# Fitting a minibinder to an ArsR family regulator

The binder covered a mixed surface on an ArsR family transcriptional regulator from Halobacteriales. It comprised a helix face with several small side chains, a region of strands and loop bearing basic and aromatic residues, and a patch of cysteines and acidic residues. All structures and binding effects described here came from computer models and their evaluation, and none was measured.

Target sequence: MDRQPSSDAVADDRTDTRGGCCSSVSHDLTEHDVEIDVRTFSALANDTRYEALRLLAAADGGVCACDLELDVNQSTTSRALGALYEAGLVDRRKEGRWRYYTTTPRAEGILAAVDAGREGSE

Starting binder, 78 residues: NLSPEEEEEEAISRFNLDNQEEEAEDLLELLDEKLGDSEIGRRIRSMVLTALAIARETRDSSFLWSSVKAFQRIMRAL

A model of the two together, with the target as the first chain:
């Protein structure tokens, strides 16, 4: 890094958070933590993947793959579930001969935060 | 040399293929339990095995996914 380019501006009326001398803005997450979080939100930046996650979150107890219906072809559905699984947003479990998808605690927390930010129901 | 985006696509594809093969194997066991040596059981088994072969040859599990889901719905109705 180099805050030297920003310090090429004469030092100044800057806040302590601008880093010119002994302090800078920082956070406590590791590079690994940031990478995981970015992948999580990147997985949600897609209409089909977000719709799939919302449907899974609305269902109590999990959804069998054969019952999950999205308004897209089956290849797109399969890839959406794979992307959500790889991002840690859904789990898959087997009960007997049937497999069920469920939301993870991480996904549920994210959706709850999104819902808390909504301004009332329509 | 793969970009991060290409690496993610490979991981998703690998998950999908592995997952579909596992579900197809479970379906084949269910067919044995419910339909045994019946003519319709043999026909469905042949279609599932064909879909598996296609997925392995092409490395594209979309046909297998569709086939497995359709037969799972049929088997649940029986």
């Amino acid at each position: 890094m180099d805050r030297q380019p920003s310090s090429d501006a004469v030092a100044d009326d800057r806040t302590d958070t601008r880093g010119g001398c002994c302090s800078s803005v920082s956070h406590d997450l590791t590079e690994h933590d940031v990478e995981i979080d970015v992948r999580t939100f990147s997985a949600l930046a897609n209409d089909t993947r977000y719709e799939a996650l919302r449907l899974l979150a609305a269902a109590d107890g999990g959804v069998c793959a054969c019952d999950l219906e999205l308004d897209v072809n089956q290849s797109t559905t399969s890839r959406a579930l794979g992307a959500l699984y790889e991002a840690g947003l859904v789990d898959r479990r087997k009960e007997g001969r049937w497999r069920y998808y469920t939301t993870t605690p991480r996904a549920e927390g994210i959706l709850a935060a999104v819902d808390a930010g909504r301004e009332g129901s329509e | 040399n793969l970009s991060p985006e290409e690496e993610e696509e490979e991981a998703i594809s690998r998950f999908n293929l592995d997952n579909q093969e596992e579900e197809a194997e479970d379906l084949l066991e269910l067919l044995d339990e419910k339909l045994g040596d019946s003519e319709i059981g043999r026909r469905i088994r042949s279609m599932v095995l064909t879909a598996l072969a296609i997925a392995r040859e092409t490395r594209d599990s979309s046909f297998l996914w569709s086939s497995v889901k359709a037969f799972q719905r049929i088997m649940r109705a029986l």

The binder's first helix ran from target Arg79 and Gly82 to the basic group of Arg92, Lys94, Arg97 and Arg99. Its third helix set Trp65 against target Gln74 and Ser78, then continued past target Cys66, Asp67 and Trp98.

## Variant 1

Ser13Thr + Arg76Lys was favored by the calculation over the starting design and was carried forward. Binder Lys76 preserved the arginine's salt bridge to target Asp67 and its packing against Trp98, while also reaching Cys66. Binder Thr13, like the serine, only grazed target Arg79, and binder Phe15 gained contact with target Arg92. Lysine may have fitted better while supplying the same charge, although neither substitution was tested alone.

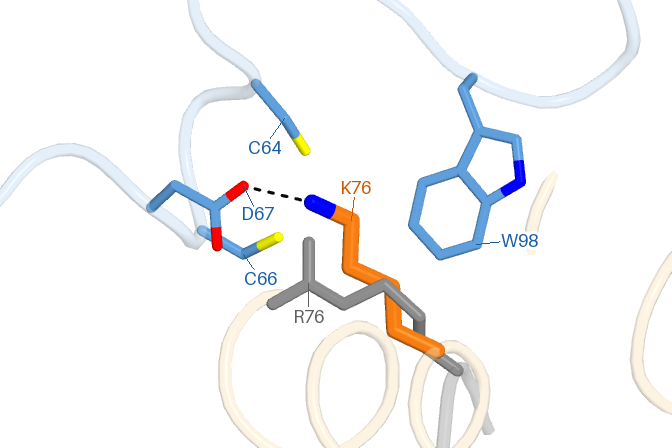
Arg76Lys beside target Cys64, Cys66, Asp67 and Trp98, with the old side chain gray, the new one orange and target residues blue. Each close-up shows one of several predicted models, with close polar atoms joined by dashes; the text goes by what most predictions agree on, which may be fewer bonds.

## Variant 2

With Glu33Asp + Lys76Gln, predicted binding was weaker, and the pair was dropped. Binder Glu33 and Lys76 had formed salt bridges with target Arg97 and Asp67, respectively. The variant could not be placed reliably, so its contacts are unknown, but shortening one side chain and neutralizing the other may have compromised both pairings.

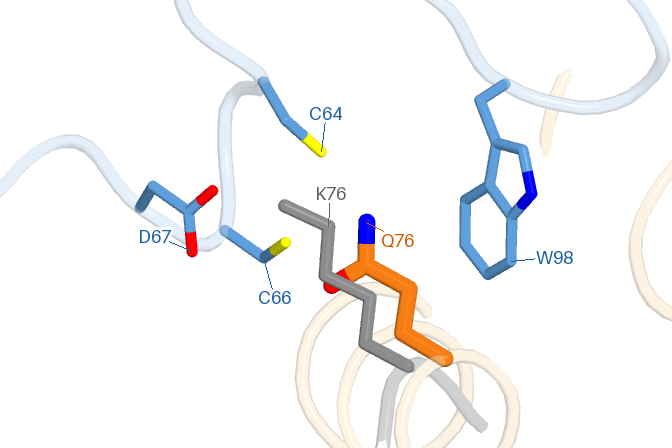
Lys76Gln with target Cys64, Cys66, Asp67 and Trp98.

## Variant 3

Leu30Val + Lys34Asp made predicted binding much stronger and became the best design so far. Binder Val30 packed against target Arg97 and Trp98, as leucine had. Binder Lys34 had lacked a lasting partner, whereas Asp34 formed a salt bridge with target Arg97.

Placing an acid beside a basic surface is a plausible explanation, but the smaller valine may also have helped the helix settle. Elsewhere, binder Leu27 met target Trp98, binder Gln72 hydrogen-bonded to the target Cys66 backbone, and binder Glu23 traded packing against target Arg99 for a hydrogen bond to Tyr101.

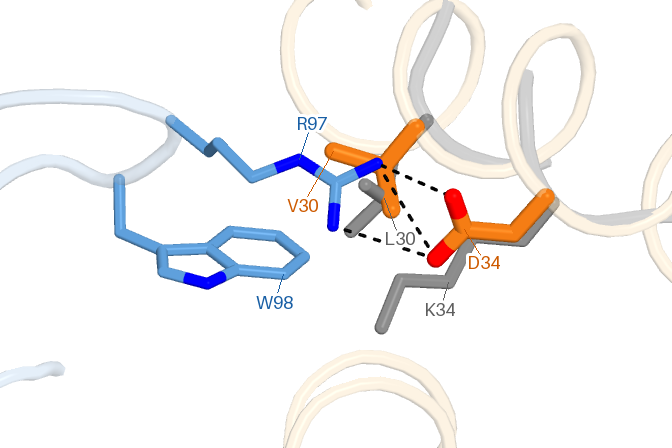
Leu30Val + Lys34Asp next to target Arg97 and Trp98.

## Variant 4

The calculation disfavored Glu9Ala + Ile12Tyr, which was not kept. Alanine removed the binder's salt bridge to target Arg79. Binder Ile12 had rested against target Arg79, Gly82 and Ala83, while tyrosine packed against Gly82, Ala83 and Glu86 and hydrogen-bonded to the Arg79 backbone. The lost charge pair, or a bulky ring on this shallow surface, may have outweighed the new bond.

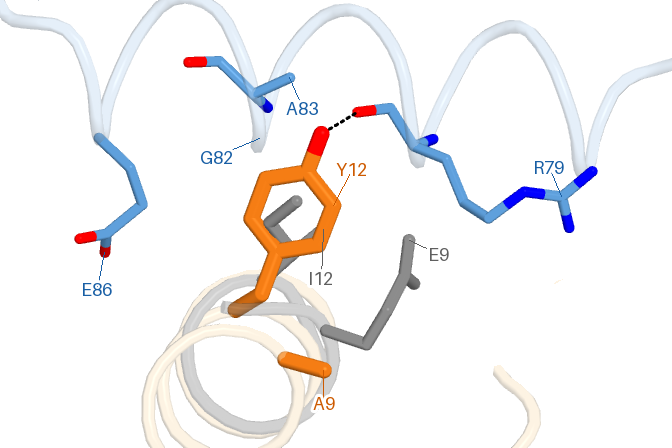
Glu9Ala + Ile12Tyr along target Arg79, Gly82, Ala83 and Glu86.

## Variant 5

Asn19Ser + Glu23Tyr + Glu29Gln + Gln72Leu gave much weaker predicted binding and was discarded. Binder Asn19 had hydrogen-bonded to target Arg92 and Tyr101, binder Glu23 to that same tyrosine, and binder Gln72 to the target Cys66 backbone. Binder Glu29 had paired with target Lys94. No dependable arrangement emerged for the variant, perhaps because so many polar contacts were disturbed together.

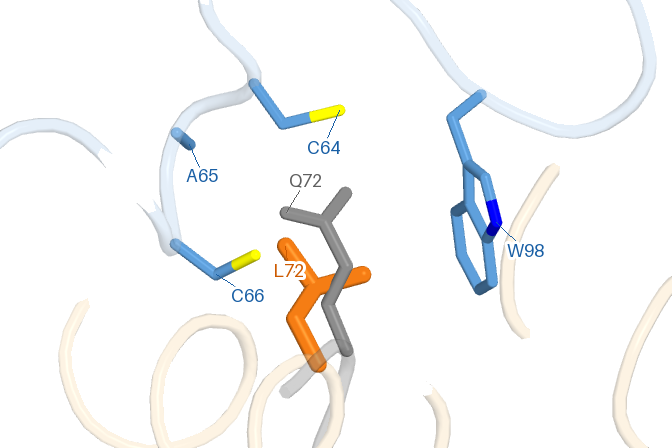
Gln72Leu, superimposed on the earlier design's pose, near target Cys64, Ala65, Cys66 and Trp98.

## Variant 6

Glu22Met left predicted binding about the same, so glutamate stayed. Methionine replaced salt bridges to target Arg92 and Arg99 with packing against both, and binder Ser62 lost contact with target Ser75. Arginine offers a hydrocarbon stem as well as a charge, so packing may have compensated for the lost attraction.

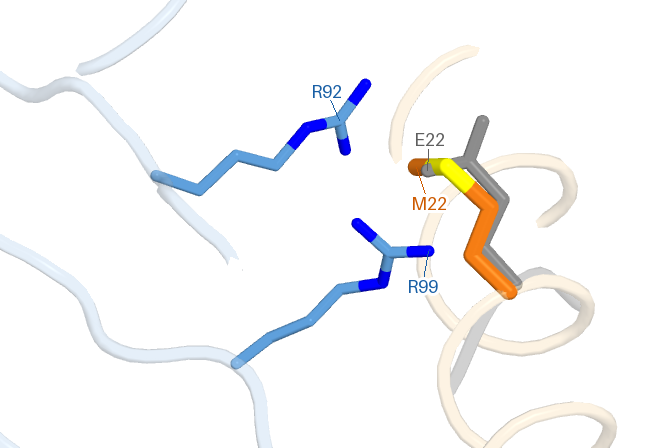
Glu22Met beside target Arg92 and Arg99.

## Variant 7

Phe15Asp + Glu33Phe + Lys69Arg + Arg73Glu was strongly disfavored by the calculation and set aside. Binder Phe15 had covered target Gly82, Tyr85 and Arg92, and binder Glu33 had paired with target Arg97. Binder Lys69 and Arg73 had both lain against target Cys66 and hydrogen-bonded to the backbone there or nearby. The variant's placement was uncertain. Possible costs included losing the aromatic packing, breaking a salt bridge and bringing an acid toward target Asp67 and Glu69.

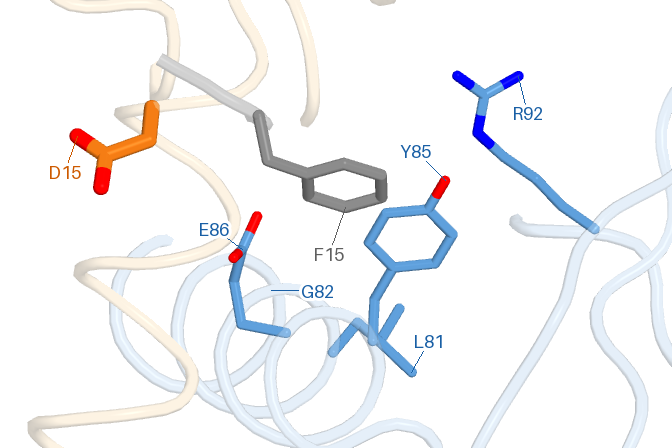
Phe15Asp, overlaid on the earlier design's pose, with target Leu81, Gly82, Tyr85, Glu86 and Arg92.

## Variant 8

Predicted binding fell sharply with Ile12Phe + Asp26Asn, and neither was retained. Binder Phe12 touched target Ala83 and Glu86, giving up isoleucine's contacts with Arg79 and Gly82. Binder Asp26 had formed salt bridges with target Lys94 and Arg99. Asparagine still packed against that arginine and hydrogen-bonded to target Lys94 and the Arg97 backbone. These neutral bonds may have been poor replacements for charge pairs, though the ring could share the blame.

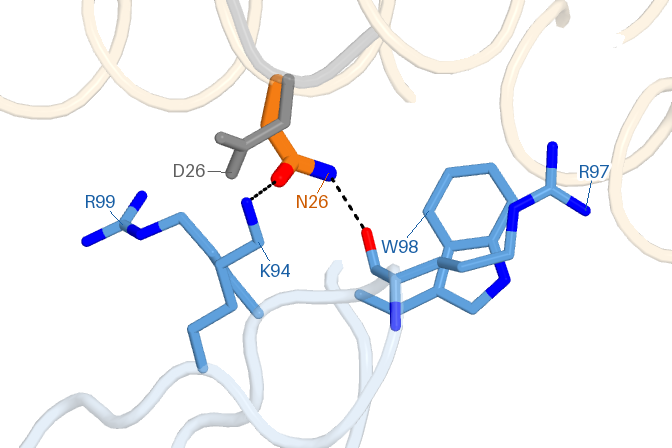
Asp26Asn among target Lys94, Arg97, Trp98 and Arg99.

## Variant 9

Lys69Met strengthened predicted binding and joined the best design so far. Methionine kept the packing against target Ala65, Cys66 and Gln74 but lost lysine's hydrogen bonds to Gln74 and the Leu68 backbone. It may have filled the space without the cost of partly burying a charge.

Other contacts shifted too. Binder Thr13 and Gln20 gained hydrogen bonds to target Arg79 and Ser78, respectively, and binder Glu23 again touched target Arg99. Binder Ser62 left target Ser75, while binder Trp65 lost its hydrogen bond to target Gln74 and its contact with Leu81.

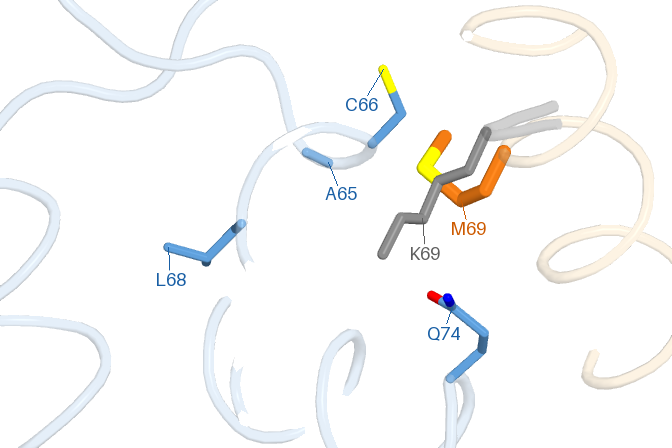
Lys69Met with target Ala65, Cys66, Leu68 and Gln74.

## Variant 10

Ser66Thr was essentially neutral in the calculation and was not adopted. Both side chains merely brushed target Gln74, so the added methyl group apparently found little to do.

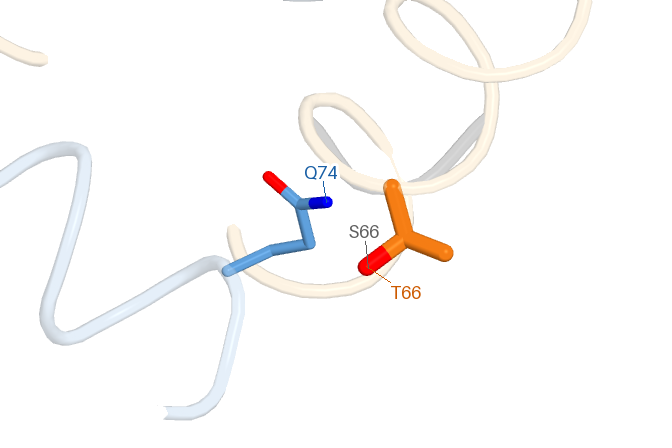
Ser66Thr near target Gln74.

## Variant 11

For Phe15Met + Val30Ile + Asp34Tyr + Lys76Met, predicted binding was far weaker, and the best design so far stood. The substitutions removed the charges that had linked binder Asp34 to target Arg97 and binder Lys76 to target Asp67. They also reshaped side chains lying against target Tyr85 and Trp98. Lost salt bridges are a reasonable suspect, but there was no trustworthy model of the complex to check.

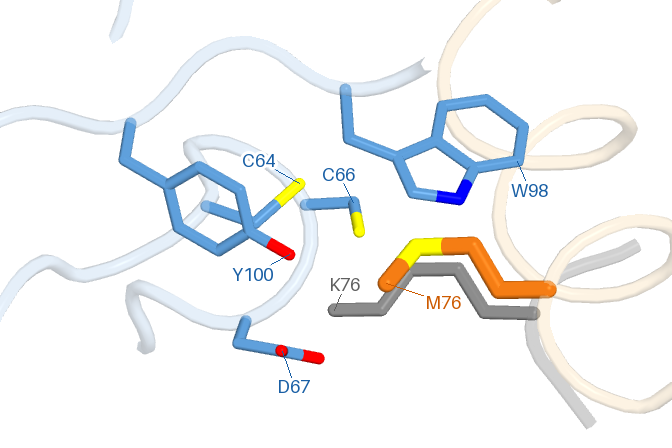
Lys76Met beside target Cys64, Cys66, Asp67, Trp98 and Tyr100.

## Variant 12

The calculation heavily disfavored Phe15Gln + Asp26Tyr + Glu29Leu + Gln72Met, so it went no further. Binder Asp26 and Glu29 had both paired with target Lys94, and the aspartate also with Arg99. Binder Phe15 had packed around target Tyr85, and binder Gln72 against target Cys66 and Trp98. The new contacts could not be established, but removing both acids along with the phenyl ring probably reduced charge and shape complementarity together.

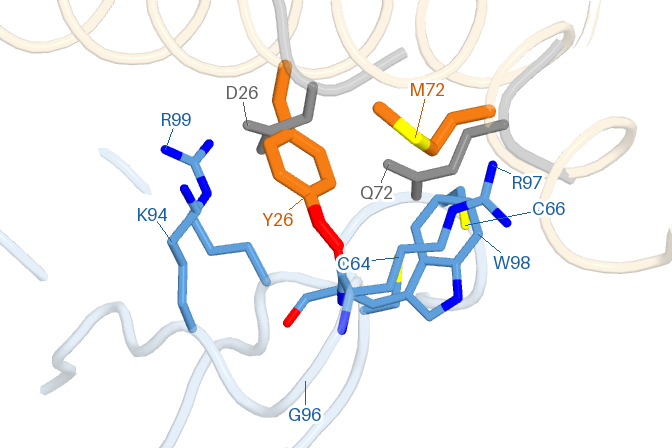
Asp26Tyr + Gln72Met with target residues including Cys66, Lys94, Trp98 and Arg99.

## Variant 13

Gln20Asn + Leu49Tyr + Ser66Thr + Ser67Val yielded stronger predicted binding, and all four were carried forward. Binder Asn20 kept the hydrogen bond to target Ser78 with a shorter side chain, and binder Thr66 now packed against target Gln74. Hydrogen bonds returned from binder Asn16 to target Ser78 and from binder Trp65 to target Gln74, as did contact between binder Ser62 and target Ser75.

Binder positions 49 and 67 made no persistent target contact before or after, so any effect was presumably indirect. Ser66Thr alone had changed little, suggesting that the gain needed at least one of its companions.

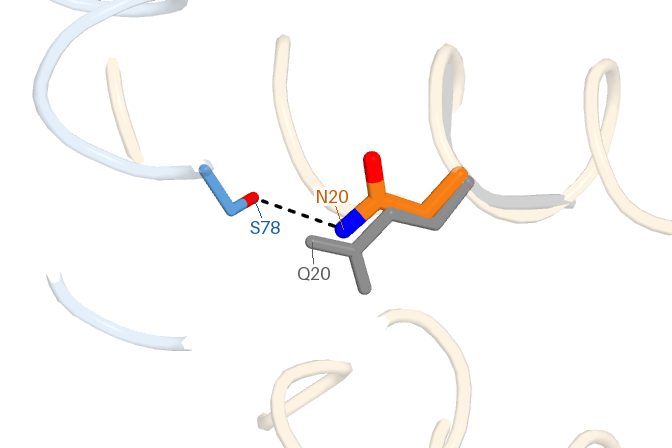
Gln20Asn next to target Ser78.

## Variant 14

Ile12Tyr + Glu22Lys greatly weakened predicted binding and was rejected. Binder Tyr12 retained contact with target Arg79 but lost Gly82 and Ala83, and binder Asn16 lost its bond to the target Ser78 backbone. Binder Lys22 put a positive charge near target Arg92, where glutamate had bridged Arg92 and Arg99. Since neutral methionine had been tolerated there, repulsion may have mattered more than the missing salt bridges, although the tyrosine's share cannot be separated.

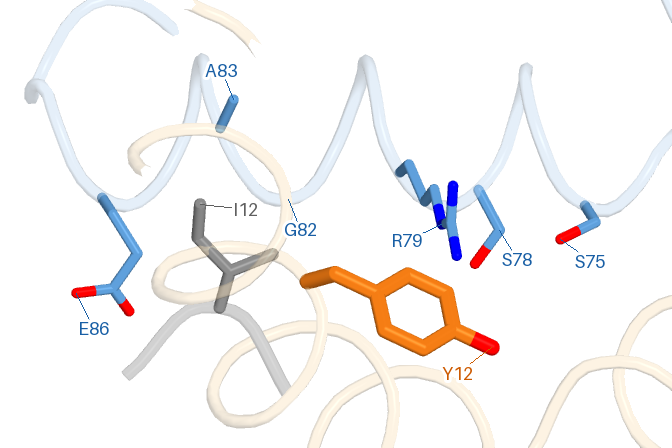
Ile12Tyr along target Ser75, Ser78, Arg79, Gly82, Ala83 and Glu86.

## Variant 15

Thr13Ser + Leu27Ile + Met69Glu + Gln72Ile was disfavored by a wide margin in the calculation and left behind. Binder Thr13 had hydrogen-bonded to target Arg79, and binder Leu27 had touched target Trp98. Binder Met69 and Gln72 had both packed against target Cys66. With the variant's position unresolved, the causes are conjectural: glutamate brought negative charge toward an acidic patch, and isoleucine could not reproduce glutamine's hydrogen bond to the target Cys66 backbone.

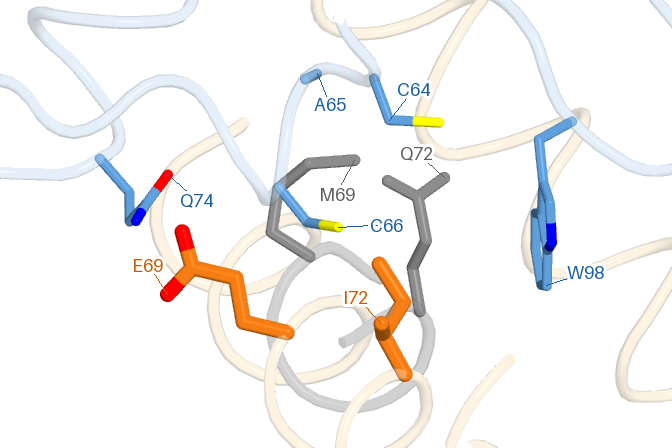
Met69Glu + Gln72Ile, placed on the earlier design's pose, near target Cys64, Ala65, Cys66, Gln74 and Trp98.

## Variant 16

After Asn16Glu + Leu27Trp, predicted binding was much weaker, and the pair was not kept. Binder Glu16 still hydrogen-bonded to target Ser78 and added a salt bridge to Arg79. Binder Trp27 kept leucine's contact with target Trp98 while packing against Arg97 and bonding to its backbone.

These local gains do not explain the outcome. However, binder Glu22 and Asp26 stopped packing against target Arg99, and binder Glu23 lost its bond to target Tyr101, so the larger side chains may have displaced the helix.

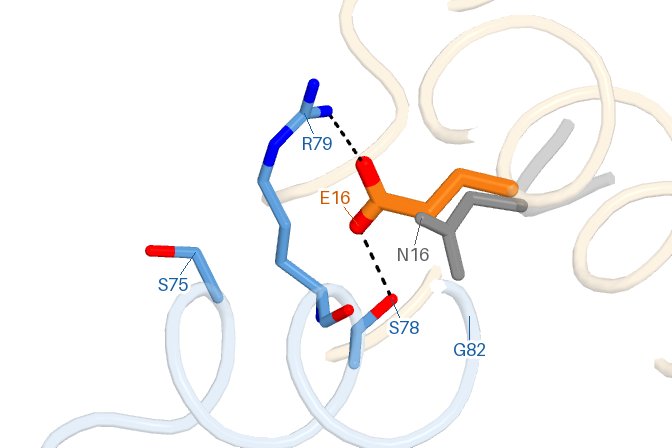
Asn16Glu beside target Ser75, Ser78, Arg79 and Gly82.

## The resulting design and what the target wants

Variant 13 was the best overall, with much stronger predicted binding than the start and a confidently modelled interface. It carried Ser13Thr + Gln20Asn + Leu30Val + Lys34Asp + Leu49Tyr + Ser66Thr + Ser67Val + Lys69Met + Arg76Lys.

Final sequence: NLSPEEEEEEAITRFNLDNNEEEAEDLLEVLDEDLGDSEIGRRIRSMVYTALAIARETRDSSFLWTVVMAFQRIMKAL

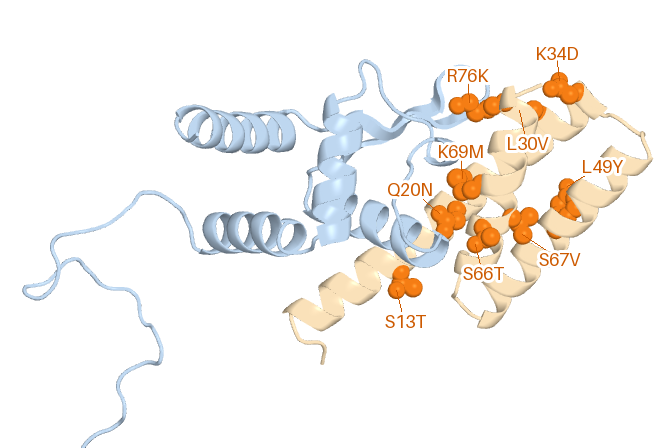
The whole final complex, with the target pale blue, the binder pale orange and side chains that differ from the start as orange spheres.

On the binder's first helix, the predictions favored acids at 26, 29, 33 and 34, facing target Lys94, Arg97 and Arg99, while binder position 22 accepted glutamate or methionine. They also favored keeping binder Ile12 and Phe15 over target Gly82, and binder Leu27 and Val30 against target Trp98. Short amides at binder positions 16, 19 and 20, together with Glu23, supplied hydrogen bonds around target Ser78 and Tyr101.

On the third helix, the favored arrangement had methionine at 69 against target Ala65 and Cys66, binder Gln72 and Arg73 bonding to the target backbone, and a positive charge at 76 facing target Asp67. Binder Trp65 packed broadly but was never varied.

The predictions argued against aromatic rings at binder position 12, a positive charge at 22, acids at 69 or 73, enlarging 16 and 27 together, and removing several polar partners at once. Most of these preferences came from combined substitutions, so they are firmer as a pattern than at any single position.